# Designing a nanobody against a TfoX N-terminal domain

The target is a bacterial TfoX N-terminal domain-containing protein, and the sequence used here may be just one domain of it.

Target sequence: MAYSEDIATHIRQALAHLPDVEEKKMFGGLAFMVNNKMCMTANANRMMCRIDPALHEEALQREGCTTVVMKGREYRGYVYIHADSLKTPADFDYWVSLAVDFNEKIKDA

The binder is a nanobody of 113 residues, numbered sequentially along the chain rather than by an antibody scheme.

Starting design: DVQLVESGGGLVQPGGSLRLSCAASESISSINVLAWYRQGPGEQRELVAVIVRSGSTNYADSVKGRFTISRDNAKNMVYLLMSNLRPEDTAVYYCNRASRDPWGQGTQVTVSS

Here is the predicted structure of the unmutated complex.
């Protein structure tokens, strides 16, 4: 199991202002749990984000974004963003905003 | 709860421009995701444009290059500037916090000769 330390460091910094952030090894990388729910994951060459399923199709139109597929099944609301599309702070901030927003929406569920 | 009220719709000719406004009842500076949606006759509501807290944006392919979403945190306003309008852009337009109930009444945009 390997994950990009650069991606992990960036996620960690972006979530630093939030309470109740826990890091766990899962999903083939380092998962950032917020409010005890998966929020973002650093992988070797990509980042996974859990976003509102209602935003899924729009998110796919952004370069480097693909649907998470496990055992042939697509997971709406879960996306991978390739590292090549995470070059600027603004690139990260977009995905962090979507992931944190959804996490807040579902935190008491 | 933040109330969002849409305005600025109207009748416009193909190729025309229109700016929609969305007034918020509270500060929007800490709101992570704001978006415009639209619903055409007999259609489901679809996402048109997204703007996040940092100012980064994303657009549906059908409007990319023609529509611009923006936010003015000082005035608690979100805008949608629509250019080169087409008949298929005819819809009720809604401003929302990423599909959260309740929805506003929307503002009608009609593109017709």
């Amino acid at each position: 199991m390997a994950y990009s330390e650069d991606i992990a460091t960036h996620i960690r910094q972006a979530l630093a202002h939030l309470p109740d952030v826990e890091e766990k090894k899962m999903f083939g990388g380092l998962a950032f749990m917020v409010n005890n729910k998966m929020c973002m994951t650093a992988n070797a060459n990509r980042m996974m984000c859990r976003i509102d399923p209602a935003l899924h199709e729009e998110a796919l139109q952004r370069e480097g974004c693909t649907t998470v597929v496990m055992k042939g099944r697509e997971y709406r609301g879960y996306v991978y963003i390739h590292a090549d599309s995470l070059k600027t702070p603004a690139d990260f901030d977009y995905w962090v905003s979507l992931a944190v927003d959804f996490n807040e929406k579902i935190k008491d569920a | 709860d933040v109330q969002l009220v849409e305005s600025g719709g109207g009748l416009v000719q193909p190729g025309g421009s229109l700016r929609l406004s969305c007034a918020a009842s509270e500060s929007i500076s800490s709101i992570n995701v704001l978006a415009w949606y639209r619903q055409g006759p007999g259609e489901q509501r679809e996402l048109v444009a997204v703007i996040v807290r940092s100012g980064s944006t994303n657009y549906a392919d059908s409007v990319k290059g023609r529509f611009t979403i923006s936010r003015d945190n000082a005035k608690n306003m979100v805008y949608l500037l629509m250019s080169n309008l087409r008949p298929e852009d005819t819809a009720v337009y809604y401003c929302n916090r990423a599909s959260r109930d309740p929805w506003g009444q929307g503002t009608q945009v009609t593109v017709s000769s």

The site is mostly helical. Target Y94 and L98 offer nonpolar surface, surrounded by polar and charged residues such as E58, Q61, R62, D101 and K105. All three of the nanobody's CDR loops and some of its framework touch the site.

All structures and binding outcomes here are computed, not measured. Each mutant is made from the best design so far and compared with it.

## N58D

Is the N58D mutant predicted to bind less well than the starting design? Yes, far less well. Binder N58, in CDR2, hydrogen-bonds to the backbone of target E58 and rests against E58 and Y94. With aspartate, the model finds no reliable binding arrangement. The substitution removes a hydrogen-bond donor and puts a negative charge beside a glutamate, and either could be costly.

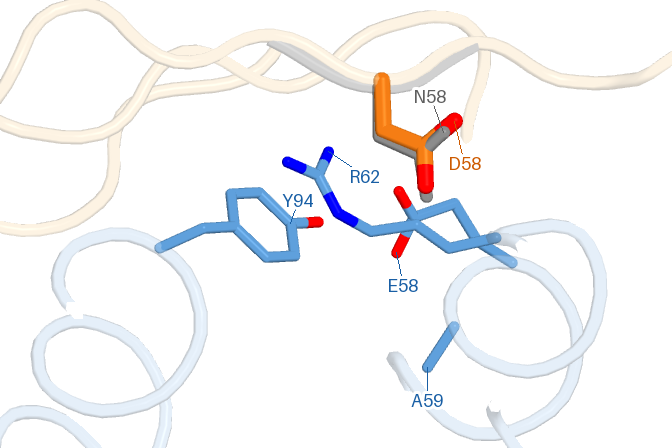
N58D overlaid on the earlier design's pose near target E58, R62 and Y94, with the old side chain gray, the new one orange and target residues blue. Here and below, any dashes link polar atoms that lie close in one sampled model; the text goes by what most predictions agree on, which may be fewer bonds.

## S54G

Would S54G be a step backward in predicted binding? No, a step forward. Binder S54, in CDR2, only grazes target D93, whereas glycine forms a backbone hydrogen bond to it. Lacking a side chain, glycine probably lets the loop turn its backbone toward the target. S54G is carried forward.

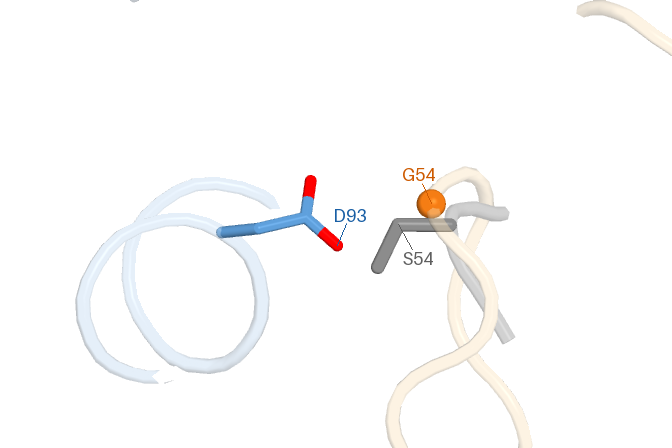
S54G beside target D93.

## S56R

Can you say whether the binder is expected to attach better after S56R? No, it is expected to attach much less well. Binder S56, in CDR2, hydrogen-bonds to the backbone of target A90 and lies against Y94. The mutant has no dependable pose, perhaps because a long, charged arginine cannot fit where serine sits so close to the helix.

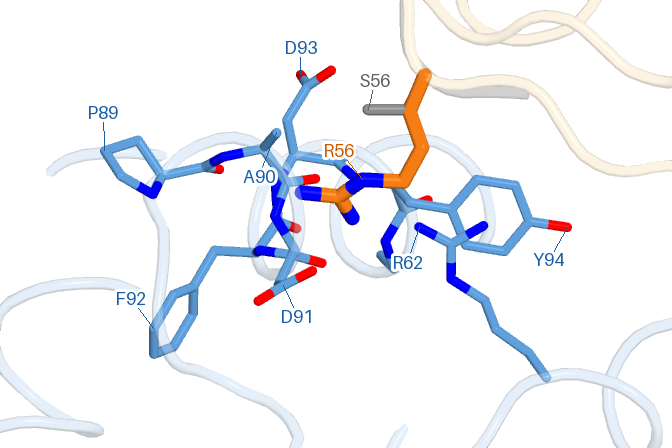
S56R overlaid on the earlier design's pose near target A90, D93 and Y94.

## S56T/T57V/Y59R

Is there any predicted benefit from S56T/T57V/Y59R? None, and the loss is large. All three substitutions lie in CDR2. Threonine 56 keeps the contact with target Y94 but loses serine's hydrogen bond to A90. Valine 57 retains the backbone bond to target R62, and arginine 59, like the tyrosine before it, hardly reaches target Q61. The lost bond may contribute, but no single substitution can be blamed.

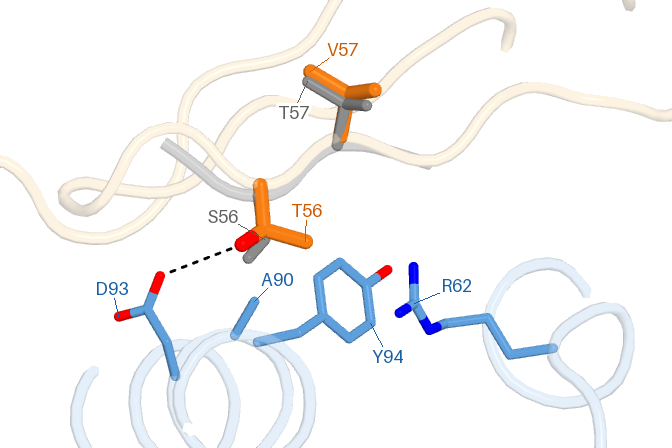
S56T and T57V near target R62, A90, D93 and Y94.

## V52N/N58Q/R100L

Does the V52N/N58Q/R100L mutant bind less well in the model? Yes, by a wide margin, and no convincing complex emerges. Before the change, binder V52 in CDR2 rests on target Y94 and S97, while binder N58 hydrogen-bonds to target Y94 and the E58 backbone. Binder R100, in CDR3, forms a salt bridge with target D101. Making a nonpolar contact polar and removing a charge pair are both plausible causes.

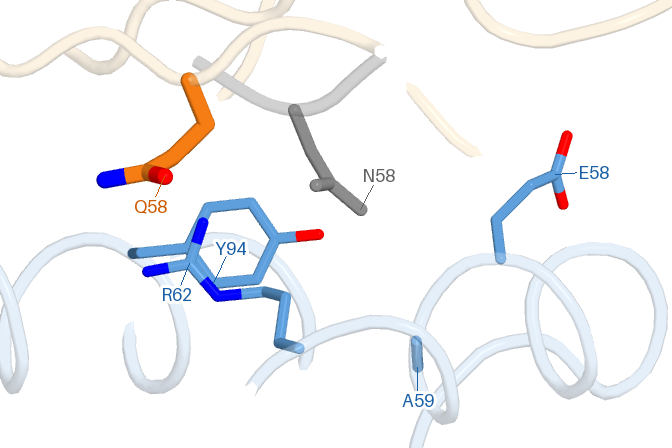
N58Q near target E58, R62 and Y94.

## N58Q

Would N58Q alone set predicted binding back? No, it is more like standing still. Glutamine gives up asparagine's hydrogen bonds to target E58 and Y94, but lies against both residues and gains a bond to R62. The longer amide seems to make an even trade, which suggests that the previous loss involves V52N or R100L. The best design so far keeps N58.

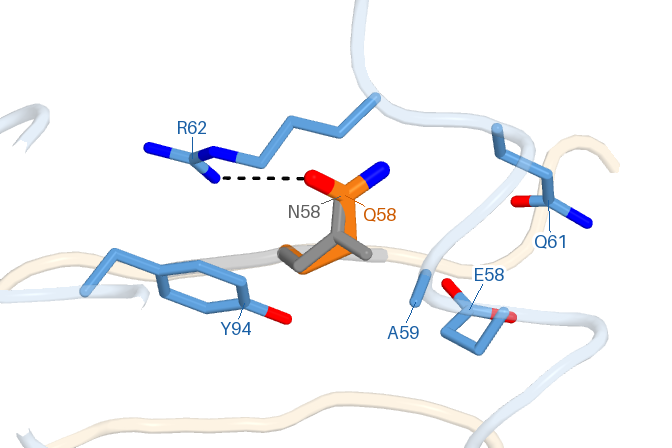
N58Q among target E58, Q61, R62 and Y94.

## N32F/G54S/N58S

Does the model have the binder attaching better after N32F/G54S/N58S? No, far less well, with no trustworthy pose. Binder N32, in CDR1, lies against target S97 and D101, and phenylalanine adds bulk there. G54S undoes the earlier gain, and serine 58 may be too short to reproduce asparagine's hydrogen bonds. These effects cannot be separated.

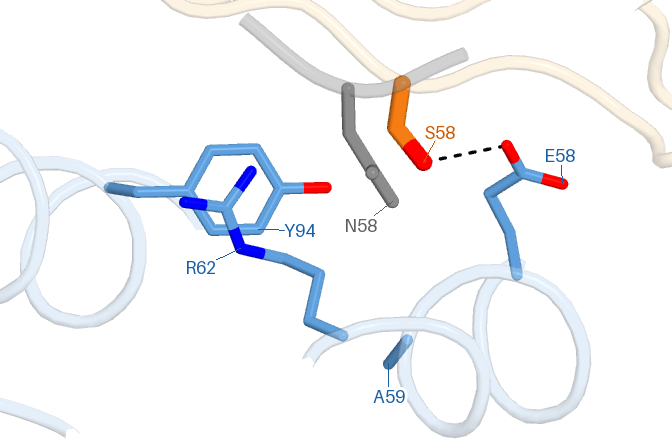
N58S near target E58, R62 and Y94.

## G54N

Does G54N bring any computed benefit? None; it is a liability. Asparagine touches target D93 but loses glycine's backbone hydrogen bond to it. Binder N58 also loses its bond to target Y94, suggesting that a side chain at position 54 shifts other parts of CDR2.

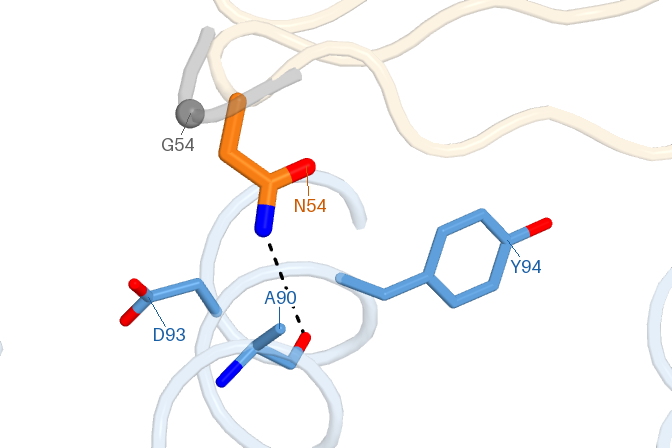
G54N near target A90, D93 and Y94.

## G54P

Is the G54P mutant expected to bind less well than the best design so far? Yes, much less well, and the model cannot place it with confidence. Proline restricts the backbone and has no amide hydrogen to donate to target D93. Glycine outperforms serine, asparagine and proline here, which points to a need for backbone freedom.

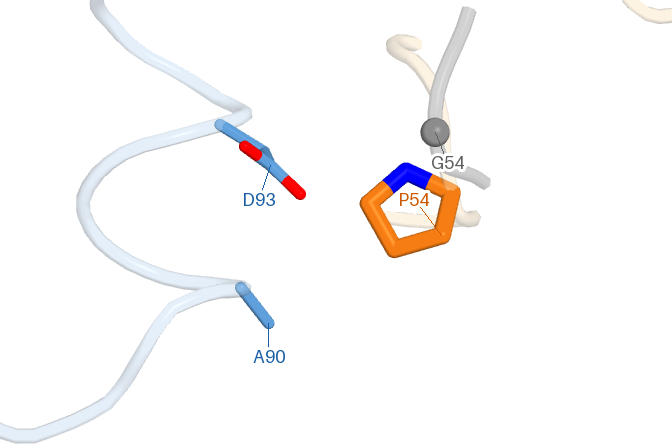
G54P near target A90 and D93.

## R100Y

Would R100Y be a step backward in the predictions? Yes, a large one. Binder R100 forms a salt bridge with target D101, hydrogen-bonds to its backbone and lies along K105. Tyrosine does none of this and merely brushes target D52.

Binder S56 gains a hydrogen bond to target D93, but the backbone bonds from binder G54 to D93 and from binder S99 to K105 disappear. Arginine therefore seems to help position the whole nanobody.

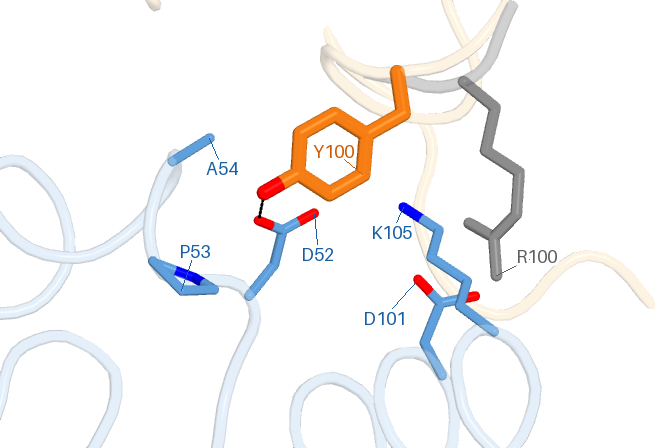
R100Y near target D52, D101 and K105.

## T57V/Y59R/R100K

Can you tell whether predicted attachment improves with T57V/Y59R/R100K? It does not: it falls sharply, and no reliable pose remains. Lysine keeps the positive charge but may not reproduce arginine's several bonds to target D101. However, T57V and Y59R, which sit by target R62 and Q61, also appear in an earlier poor mutant, so lysine is not necessarily responsible.

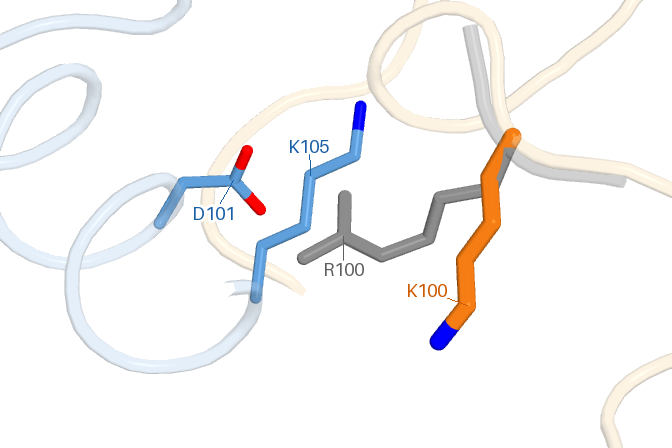
R100K overlaid on the earlier design's pose beside target D101 and K105.

## A98N

Is any binding benefit expected from A98N? None; it is a serious liability. Binder A98, in CDR3, makes a backbone hydrogen bond to target K105. Asparagine keeps that bond, adds another to target D101 and touches L55. These contacts do not explain the loss, a reminder that extra contacts need not improve a design.

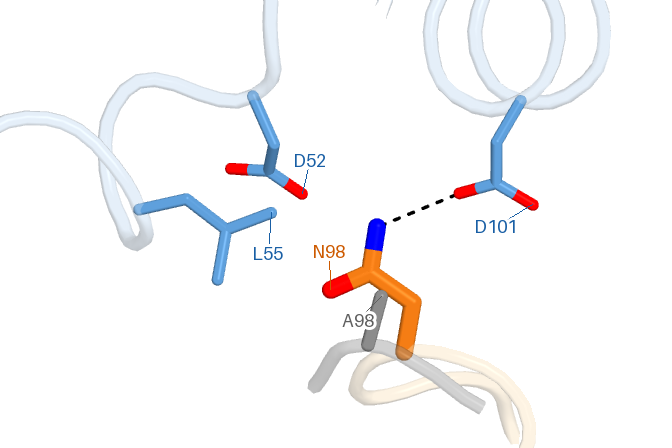
A98N near target D52, L55 and D101.

## T57D

Is the T57D mutant predicted to bind more weakly? Yes, far more weakly, with no credible pose. Binder T57 hydrogen-bonds to target R62 through its backbone, which aspartate could in principle do too. The contacts leave the cause open, though the new charge or shape may disturb CDR2.

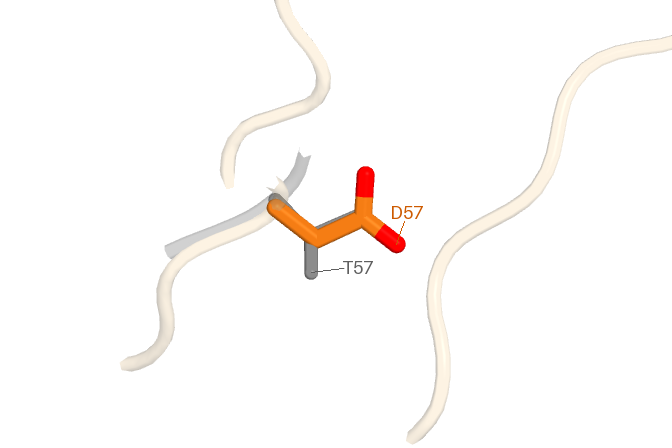
T57D overlaid on the earlier design's pose, with no target residue close enough to be drawn.

## V50L

Would V50L move predicted binding backward? No, forward. Binder V50, in CDR2, makes only faint contact with target Y94. Leucine touches both Y94 and L55, still lightly. Its extra reach probably fills the space between these nonpolar side chains a little better. V50L joins S54G in the best design so far.

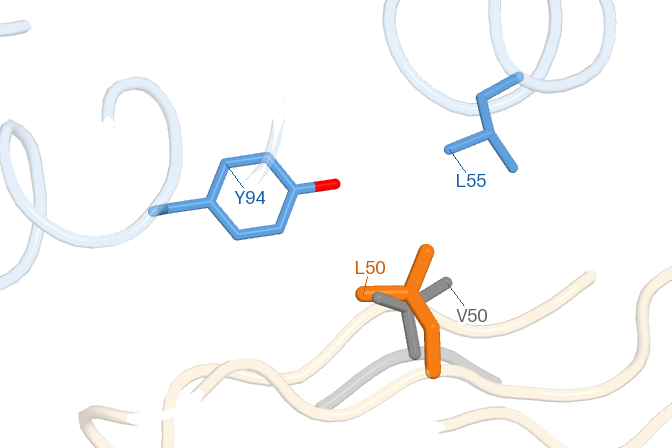
V50L near target L55 and Y94.

## N32Y

Is the binder expected to attach better after N32Y? No, much less well. In the best design so far, binder N32 lies against target S97 and D101 and hydrogen-bonds to E104. The mutant yields no dependable complex. The large ring may be hard to accommodate with the rest of the binder as it stands.

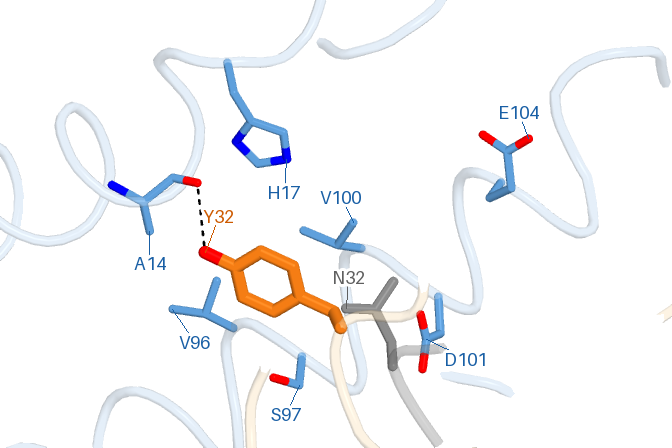
N32Y near target H17, S97, V100, D101 and E104.

## S29L/N32Y/N58Q

Is there any predicted benefit from S29L/N32Y/N58Q? Yes, binding is predicted to improve, and all three substitutions are kept. Binder Y32 loses asparagine's bond to target E104, but hydrogen-bonds to H17 and spreads across S97, V100, D101 and E104.

Binder Q58 exchanges asparagine's bonds to target E58 and Y94 for bonds to Q61 and R62, while resting on E58, R62 and Y94. Elsewhere, binder L50 settles against target L55, and framework K64 gains a bond to target Q61. Position 29, in CDR1, has no lasting target contact as either serine or leucine.

Alone, N32Y is very unfavorable, and N58Q is neutral in an earlier background. The gain therefore seems to depend on the combination, perhaps through a change in loop shape or binding angle.

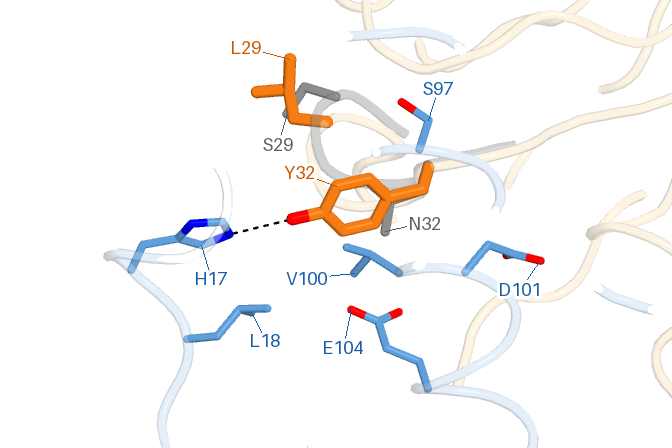
N32Y and S29L, with target H17, S97, V100, D101 and E104.

## The resulting design

The best design overall carries S29L/N32Y/V50L/S54G/N58Q. It is predicted to bind far better than the starting design, and its interface is modelled with confidence.

Final design: DVQLVESGGGLVQPGGSLRLSCAASESILSIYVLAWYRQGPGEQRELVALIVRGGSTQYADSVKGRFTISRDNAKNMVYLLMSNLRPEDTAVYYCNRASRDPWGQGTQVTVSS

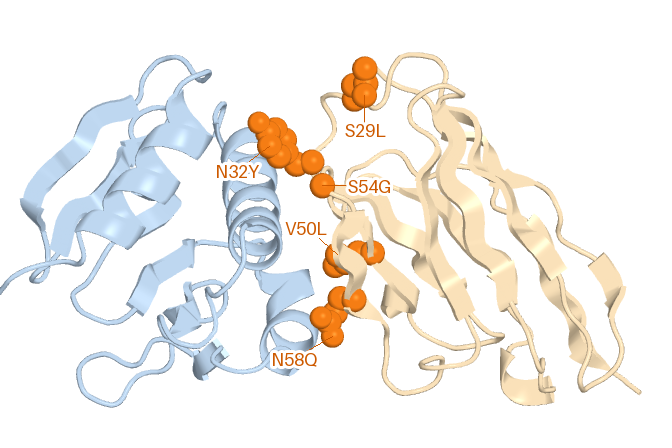
The whole final complex, with the target pale blue, the binder pale orange and the side chains that differ from the start as orange spheres.

## What this target wants from a binder

The predictions favor nonpolar side chains over the target's nonpolar patch: binder L50 against L55 and Y94, binder V52 against Y94 and S97, and binder V33 against L98.

Around that patch in CDR2, they favor glycine at 54 for its backbone bond to target D93, a small serine at 56, threonine at 57 with its backbone bonded to target R62, and a neutral amide at 58. In CDR3, they favor arginine at 100 paired with target D101, and alanine at 98, whose backbone joins that of binder S99 in bonding to target K105. Tyrosine at binder position 32 extends the interface to target H17, but is favored only alongside S29L and N58Q.

The predictions argue against aspartate at binder position 57 or 58, any of the side chains tried at 54, arginine at 56, asparagine at 98 and tyrosine in place of R100.